Mutating an antibody Fv against a DUF2147 domain-containing protein

The starting design was an antibody Fv that sat with VH over a hydrophobic patch and VL over a more polar, acidic face of its target, a DUF2147 domain-containing protein from Hyphomicrobiales. All structures and binding outcomes here were predicted, not measured.

Target: MVWKILSSLIFAGALVTPAFSQTQLMPLAQQAVGVWADENGDSNIKIAPCGQALCGSVVWLKAPTDDAGRPKTDVKNPDKTLRNRPVLGLKIIAGLKFDADNASLKGKVYNADDGKVYDLYLRPAGRTMEVEGCLLQILCDTQTWTRVR

Starting design: VH: EVQLQESGPSLVKPSQTLSLTCSVTGDSITDDSWSWIRKFPGNKLEYMGYIAYNGETGYHPSLKSRISITRDTSKNQYYLQLNSVTTEDTATYYCARDQGAYWGQGTSVTVSS VL: DIVLTQSPATLSVTPGDSVSLSCRASQSILSQLHWYQQKSHESPRLLIKYVSVLESGIPSRFSGSGSGTDFTLSINSVETEDFGMYFCQQRPNRQITFGGGTKLEIK

Computed backbone of the complex, before any changes:
């Protein structure tokens, strides 16, 4: 049920999740814009404005091809007609807007590794971002993403 | 306004099955996810499991072999069944919305010969 | 499994005092730390979510701080209705766990 389908490696990162402070003068939306490496370094996600929200797309994959040298595709999608679309370039994050109740940006994320859509909460903190994904409102998992640019 | 009320026996014998009901009013149980949480003597809290708004369930690993959470959407109720109870299952049992956003009144259950 | 250790186990104070309750996690839980209050003969209620966000209807004398492994619930000028048990909770990558609680009691 988790972001960490590929993760069997345990690396002890000394990550500090800063509380939001008055020295954080930028809105959370502005802080979240950029390119972020996921916790395991398997992908980079670009977060950018899309209409009145933020969206996110896969802009880099560590392993962009399958064993046959073909681009990785969205093979786990429950809609069989979408399974041949490439993962690289895929818009996976949508509808990110400020949510005071959770001290975060809130939106949706599609996880190509399991074909499921999660509720997404982003809490940027400078060079890192806490990324929380929840399935069924109650099954939540967290990652730390690191800013690439 | 959402309200949760636990009901069931206050005394259960060892090796029997504990069956509890959570009655929900003020909202549909298909709009949220719902939990069972218990408090042991000595104020220790344990999260037991959930039933999600689509009917899927998940359980604490230590209970997985003997716990079942079910629901009846027509009655707006969800249920806890705990098989093969021992005196170590003596606790106050709470139903709760989500992961503890709102709690029922609680029902005290003693497992004793 | 992530263990939450609350200290002190009991804290005796006079109304009007300001107090801090500690919750320590056995490994980093980022900002995934929530606080509950349970008064005598009542159900637990959510006070604070995500370290520092007060639940609707909770008095502003309650506040939360911390990150990673060390977290604090603060009550500025304790009132008589504040006595009772306080529990921390984390939402793990694996399973939800609670701290052992701190009893706040009148001196």
């Amino acid at each position: 049920m988790v972001w960490k389908i590929l993760s069997s490696l345990i690396f002890a990162g000394a990550l500090v999740t800063p509380a939001f402070s008055q020295t954080q003068l930028m809105p959370l939306a502005q802080q979240a814009v950029g390119v972020w490496a996921d916790e395991n370094g398997d992908s980079n996600i670009k977060i950018a404005p899309c209409g009145q929200a933020l969206c996110g797309s896969v802009v880099w994959l560590k392993a962009p091809t399958d064993d046959a040298g073909r681009p990785k595709t969205d093979v786990k999608n429950p809609d069989k007609t979408l399974r041949n679309r490439p993962v690289l370039g895929l818009k996976i994050i949508a509808g990110l807007k400020f949510d005071a109740d959770n001290a975060s940006l809130k939106g949706k994320v599609y996880n190509a590794d399991d074909g499921k859509v999660y509720d997404l909460y982003l809490r940027p903190a400078g060079r890192t971002m806490e990324v929380e994904g929840c399935l069924l409102q109650i099954l939540c998992d967290t990652q730390t993403w690191t800013r690439v640019r | 306004e959402v309200q949760l009320q636990e009901s069931g026996p206050s005394l259960v014998k060892p090796s029997q099955t504990l069956s509890l009901t959570c009655s929900v009013t003020g909202d549909s149980i298909t709009d949220d996810s719902w939990s069972w949480i218990r408090k042991f003597p000595g104020n220790k809290l344990e999260y037991m499991g959930y039933i999600a708004y689509n009917g899927e369930t998940g359980y604490h690993p230590s209970l997985k072999s003997r716990i079942s959470i079910t629901r009846d959407t027509s009655k707006n109720q969800y249920y806890l069944q705990l098989n093969s109870v021992t005196t170590e299952d003596t606790a106050t049992y709470y139903c709760a919305r989500d992961q503890g956003a709102y709690w029922g009144q609680g029902t005290s259950v003693t497992v004793s010969s | 499994d992530i263990v939450l250790t609350q200290s002190p186990a009991t804290l005796s104070v006079t109304p009007g005092d300001s107090v801090s309750l500690s919750c320590r996690a056995s490994q980093s839980i980022l900002s995934q730390l929530h606080w509950y209050q349970q008064k005598s003969h009542e159900s637990p209620r959510l006070l604070i979510k995500y370290v520092s966000v007060l639940e609707s209807g909770i008095p502003s004398r309650f506040s939360g701080s911390g990150s990673g492994t060390d977290f604090t619930l603060s009550i500025n000028s304790v009132e008589t209705e504040d006595f009772g048990m306080y529990f921390c909770q984390q939402r793990p990558n694996r399973q939800i766990t609670f701290g052992g609680g701190t009893k706040l009691e009148i001196k």

Numbering runs sequentially along each chain rather than following an antibody scheme. VH gathered around target L136 and Q137, in a loop, and I138 and L139, in the adjoining strand. VL hydrogen-bonded to target E130, E132 and T142 and formed a salt bridge with target D101. Each variant was built on and compared with the template, meaning the best design up to that point.

1. VL Q32->Y changed a CDR-L1 glutamine that hydrogen-bonded to target E130 and E132 and lay against T142. The predicted verdict was a badly impaired binder. The model could not place it reliably on the target. A glutamine amide can donate hydrogen bonds to neighbouring carboxylates, and a rigid, bulky ring probably could neither copy that arrangement nor fit the space.

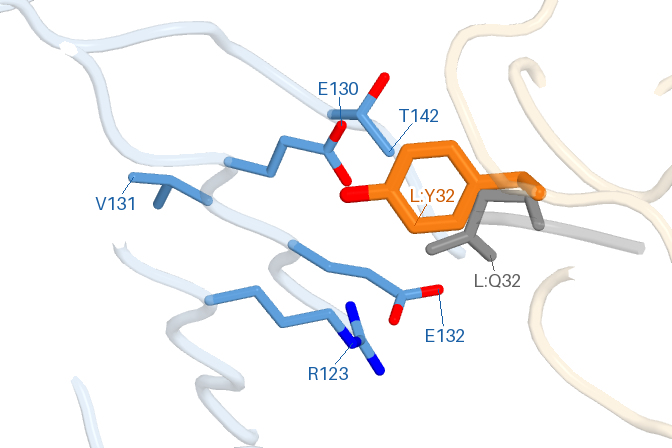
VL Q32->Y near target E130, E132 and T142, with the old side chain in gray, the new one in orange and target residues in blue. Each close-up shows one of several predicted models, with close polar atoms joined by dashes; only those that persist from model to model count as bonds in the text.

2. VH A52->L enlarged a CDR-H2 alanine that rested against target L136. Predicted binding trailed the template's by a wide margin, and no dependable complex emerged. Leucine against leucine sounds attractive, but the alanine methyl already reached the target, so the extra carbons probably had nowhere to go.

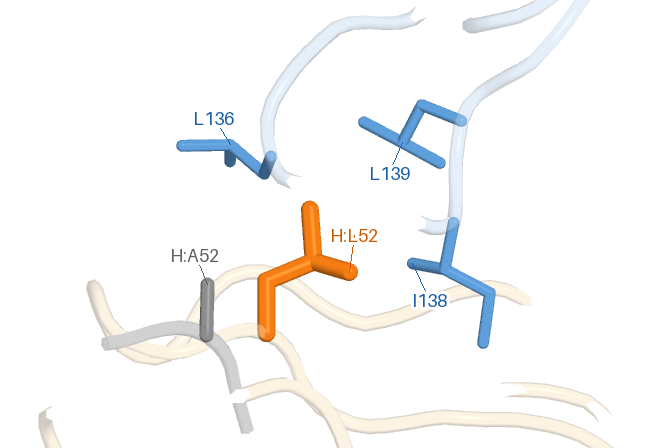
VH A52->L beside target L136, I138 and L139.

3. VH Y53->F removed the hydroxyl from a tyrosine lying against target L136 and Q137. The modelled affinity was lower than the template's. The ring kept both contacts, while over in VL, N93 lost its contact with target D141 and a hydrogen bond to T142. A polar tip may suit this position, although the local contacts did not explain the drop.

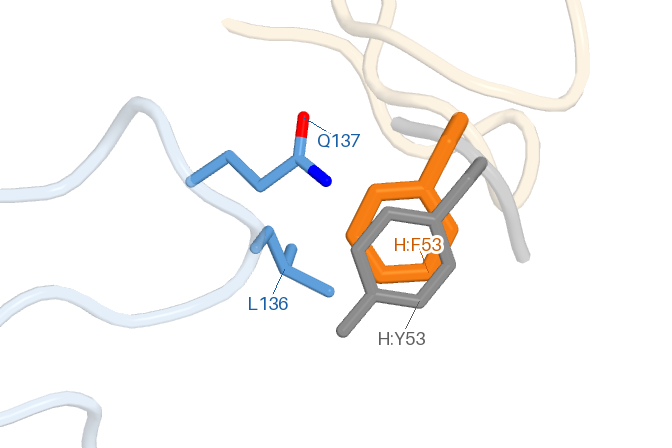
VH Y53->F beside target L136 and Q137.

4. VL N93->D altered a CDR-L3 asparagine that touched target D141 and hydrogen-bonded to the backbone and side chain of T142. Per the model, this probably impaired recognition. The aspartate only grazed target C140 and D141, and the salt bridge from VL K49 to target D101 also went. Trading a hydrogen-bond donor for a negative charge next to D141 likely pushed the loop away.

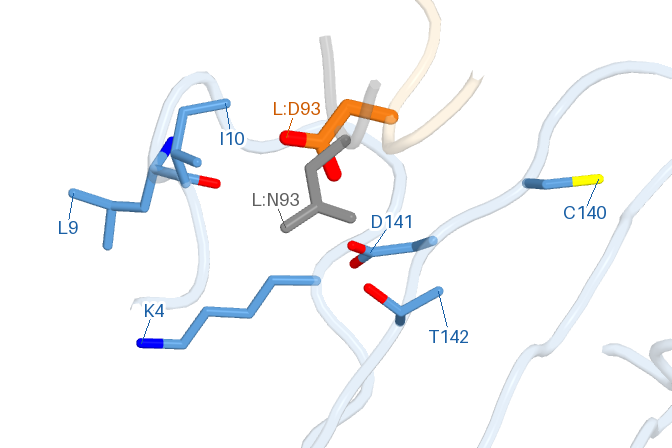
VL N93->D near target C140, D141 and T142.

5. VH S33->L + VL N93->D paired that same aspartate with the replacement of a CDR-H1 serine, which hydrogen-bonded to the backbone of target L136 and touched I138. This binder was expected to hold the target far less tightly, and its placement was uncertain. Since VL N93->D alone had cost less, the leucine probably added damage by removing the hydroxyl and crowding the target loop.

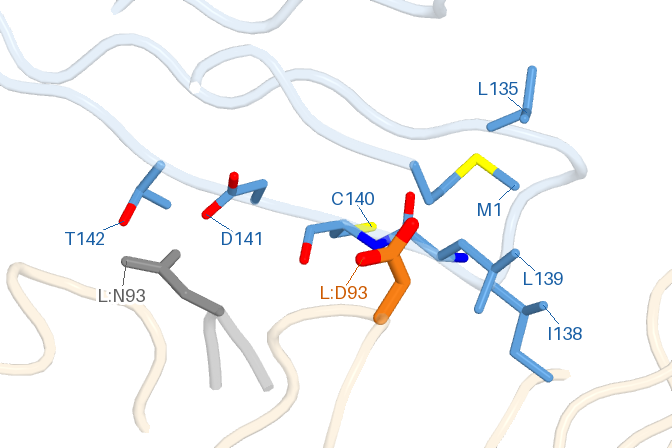
VL N93->D near target C140, D141 and T142, with the variant overlaid on the template's pose.

6. VH S33->L + VH Y50->D replaced the same serine along with a tyrosine that covered target I138 and L139. The computed effect was a large reduction in binding, with no trustworthy pose. The mutations could not be separated, but an aspartate would offer those aliphatic side chains little surface and be costly to bury against them.

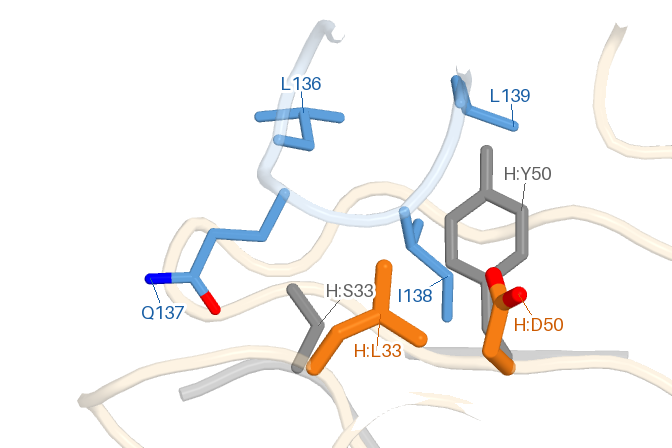
VH S33->L + VH Y50->D near target L136, I138 and L139, with the variant overlaid on the template's pose.

7. VH Y50->Q + VH A52->S made polar substitutions at the residues touching target I138 and L139, and target L136, respectively. The prediction was a severely impaired binder that never settled into a convincing complex. Both mutations weakened the nonpolar cover over this patch, a plausible cause, though neither was tested alone.

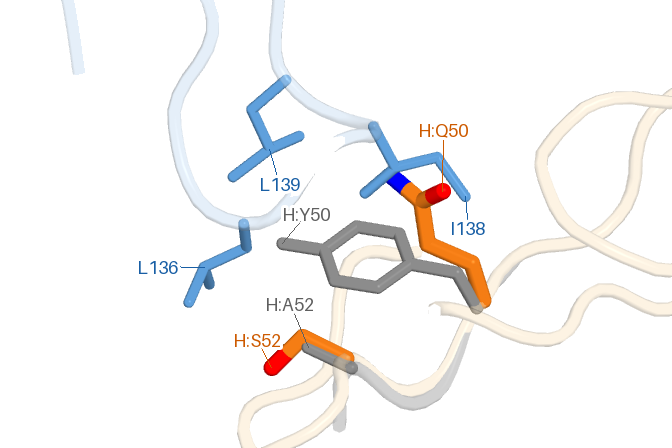
VH Y50->Q + VH A52->S near target L136, I138 and L139, with the variant overlaid on the template's pose.

8. VH Y53->R returned to the tyrosine against target L136 and Q137. Predicted binding resembled the template's, so the tyrosine stayed. Arginine kept only the Q137 contact, VH E56 lost touch with target L136, and VL N93 lost its hydrogen bonds to target T142. The contacts did not explain why this was tolerated when phenylalanine was not, but arginine and tyrosine do share a polar end.

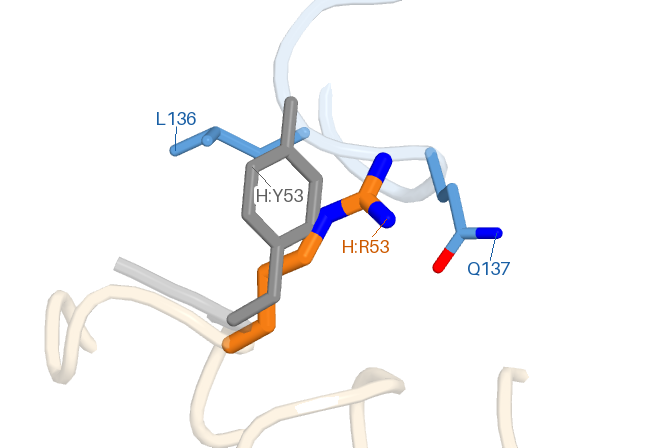
VH Y53->R beside target L136 and Q137.

9. VL S31->D changed a serine that hydrogen-bonded to target E130 through both its backbone and its side chain. Affinity appeared much lower in the prediction, which gave no reliable binding mode. The likely problem was a carboxylate facing another carboxylate where a hydroxyl had been donating a hydrogen bond.

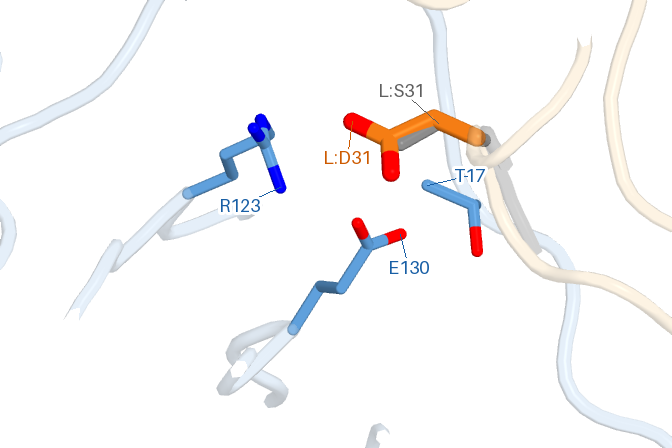
VL S31->D near target R123 and E130, with the variant overlaid on the template's pose.

10. VH Y53->F + VL S31->N combined the earlier phenylalanine, against target L136 and Q137, with a neutral replacement for the serine bonded to target E130. Per the model, recognition probably suffered greatly, and the Fv could not be positioned with confidence. The loss exceeded that from VH Y53->F alone, which suggested that VL position 31 was sensitive to size or geometry as well as charge.

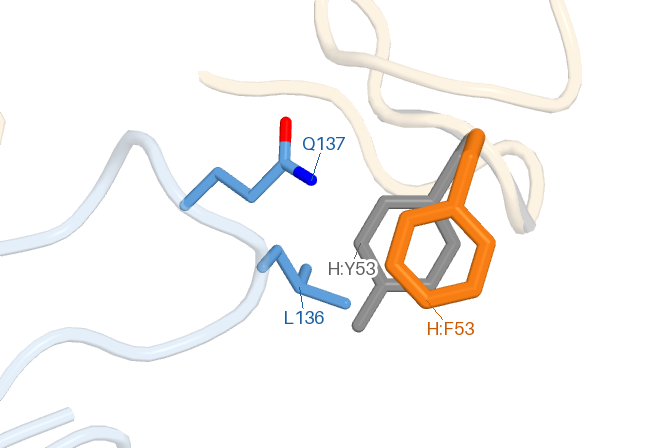
VH Y53->F near target L136 and Q137, with the variant overlaid on the template's pose.

11. VL L30->Y + VL P92->K replaced a leucine resting on target E130 and a proline that only brushed target C140. This variant was predicted to bind more tightly and became the template. VL Y30 kept the E130 contact, extended over target T142, Q143 and T144, and hydrogen-bonded to target E39. VL K92 formed a backbone-to-backbone hydrogen bond with target T142. Nearby, VL Q32 traded its hydrogen bond to target E130 for one to T142, and VL R94 came against target L139 and D141. The VL K49 salt bridge and the VL N93 contact with target D141 were lost. Wider coverage by tyrosine and a CDR-L3 backbone freed from proline could both have helped, so neither mutation earned the credit alone.

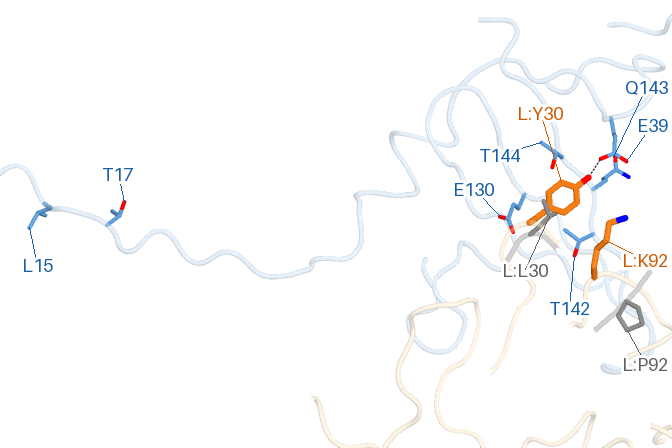
VL L30->Y + VL P92->K near target E39, E130, T142, Q143 and T144.

12. VH D32->A trimmed a CDR-H1 aspartate that made only glancing contact with target Q137. The computed effect was improved binding, and the mutation was carried forward. Alanine touched Q137 just as lightly, so the contacts offered no explanation. Shedding a negative charge near a largely acidic site was one possibility.

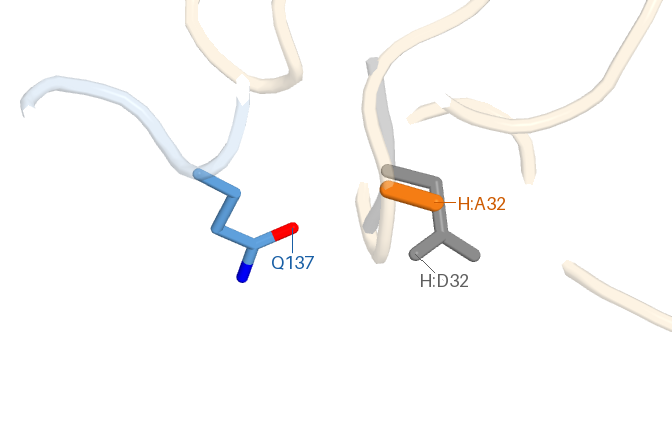
VH D32->A near target Q137.

13. VH N54->F put an aromatic ring in place of a CDR-H2 asparagine at the fringe of target L136. The predicted verdict was a greatly impaired binder with no credible pose. The light original contact said little about why. The ring may have crowded L136, or the turn in CDR-H2 may have depended on asparagine.

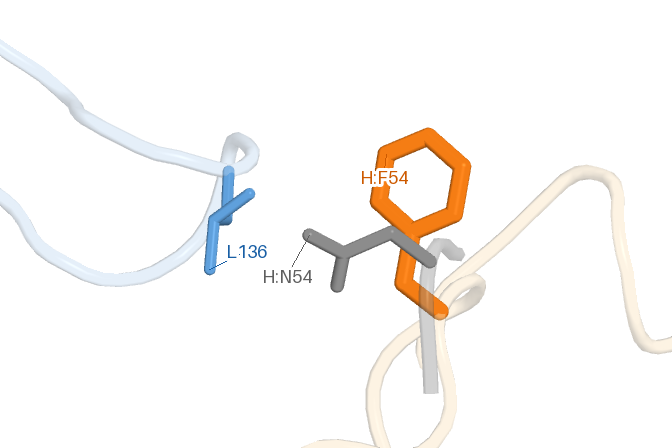
VH N54->F near target L136.

14. VL R94->F replaced a CDR-L3 arginine that lay against target L139 and D141 and, in this template, formed a salt bridge with D141. Predicted binding surpassed the template's, and this variant took its place. Phenylalanine retained contact with both residues, added target Y118 and C140, and made a backbone-to-backbone hydrogen bond with C140. Filling that mostly nonpolar corner apparently outweighed the salt bridge.

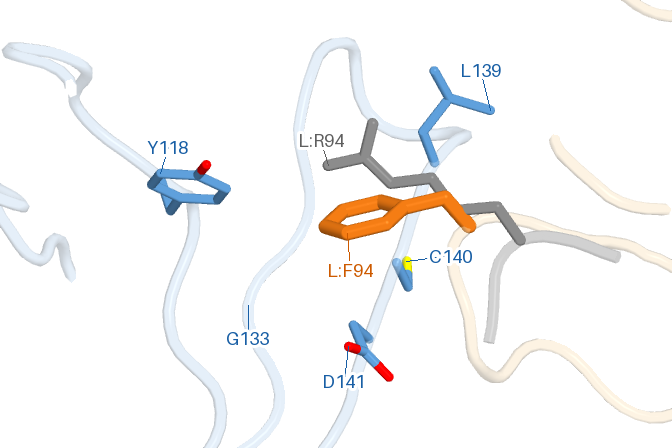
VL R94->F near target Y118, L139, C140 and D141.

15. VL S31->Q + VL F94->L changed the serine bonded to target E130 and the phenylalanine contacting target Y118, L139, C140 and D141. The modelled affinity was far lower, and the template was kept. Glutamine still touched E130 but lost the hydrogen bonds. Leucine kept L139, C140 and the backbone bond but no longer reached Y118 or D141. Either loss could have contributed, and the first fitted the earlier results at VL position 31.

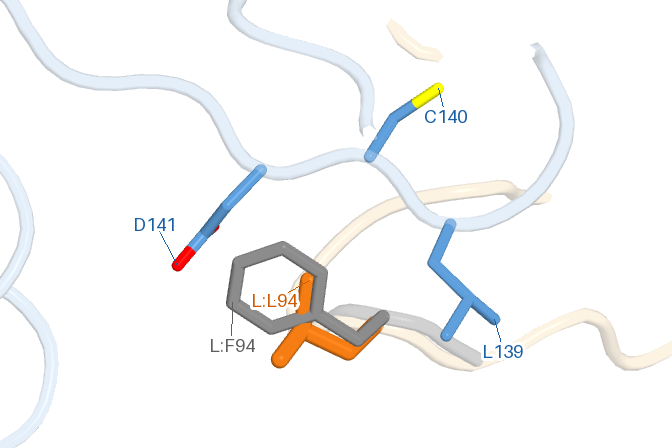
VL F94->L near target L139, C140 and D141, with the template overlaid on the variant's pose.

The best design overall was variant 14, carrying VH D32->A + VL L30->Y + VL P92->K + VL R94->F. It was predicted to bind far better than the start, with a confidently modelled interface.

Final design: VH: EVQLQESGPSLVKPSQTLSLTCSVTGDSITDASWSWIRKFPGNKLEYMGYIAYNGETGYHPSLKSRISITRDTSKNQYYLQLNSVTTEDTATYYCARDQGAYWGQGTSVTVSS VL: DIVLTQSPATLSVTPGDSVSLSCRASQSIYSQLHWYQQKSHESPRLLIKYVSVLESGIPSRFSGSGSGTDFTLSINSVETEDFGMYFCQQRKNFQITFGGGTKLEIK

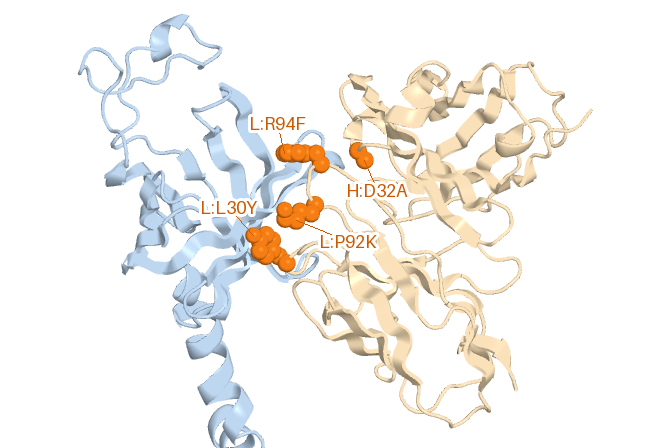
The whole final complex, with the target in pale blue, the binder in pale orange and side chains that differ from the start as orange spheres.

On the hydrophobic patch at target L136 to L139, the predictions favored keeping a close fit: a small hydrogen-bonding VH S33, an aromatic VH Y50 and a compact VH A52. VH position 53 took tyrosine or arginine better than phenylalanine, and alanine was preferred to aspartate at VH position 32. VH Q99, bonded to the backbone of target I138, and VL Y50, against target R123 and E132, also carried the interface but were never varied.

On the acidic face, the predictions favored neutral hydrogen-bond donors, specifically VL S31 for target E130 and VL Q32 for target E132 and T142. Aromatics suited the spots with more surface in reach, with VL F94 by target Y118 and L139, and VL Y30 by target E39 and Q143. That tyrosine was tested only together with VL K92, which ended up salt-bridged to target D141. The things to avoid were aspartate facing target E130 or D141, added bulk at VH positions 33, 52 and 54 or VL positions 31 and 32, and probably any loss of nonpolar cover over target I138 and L139.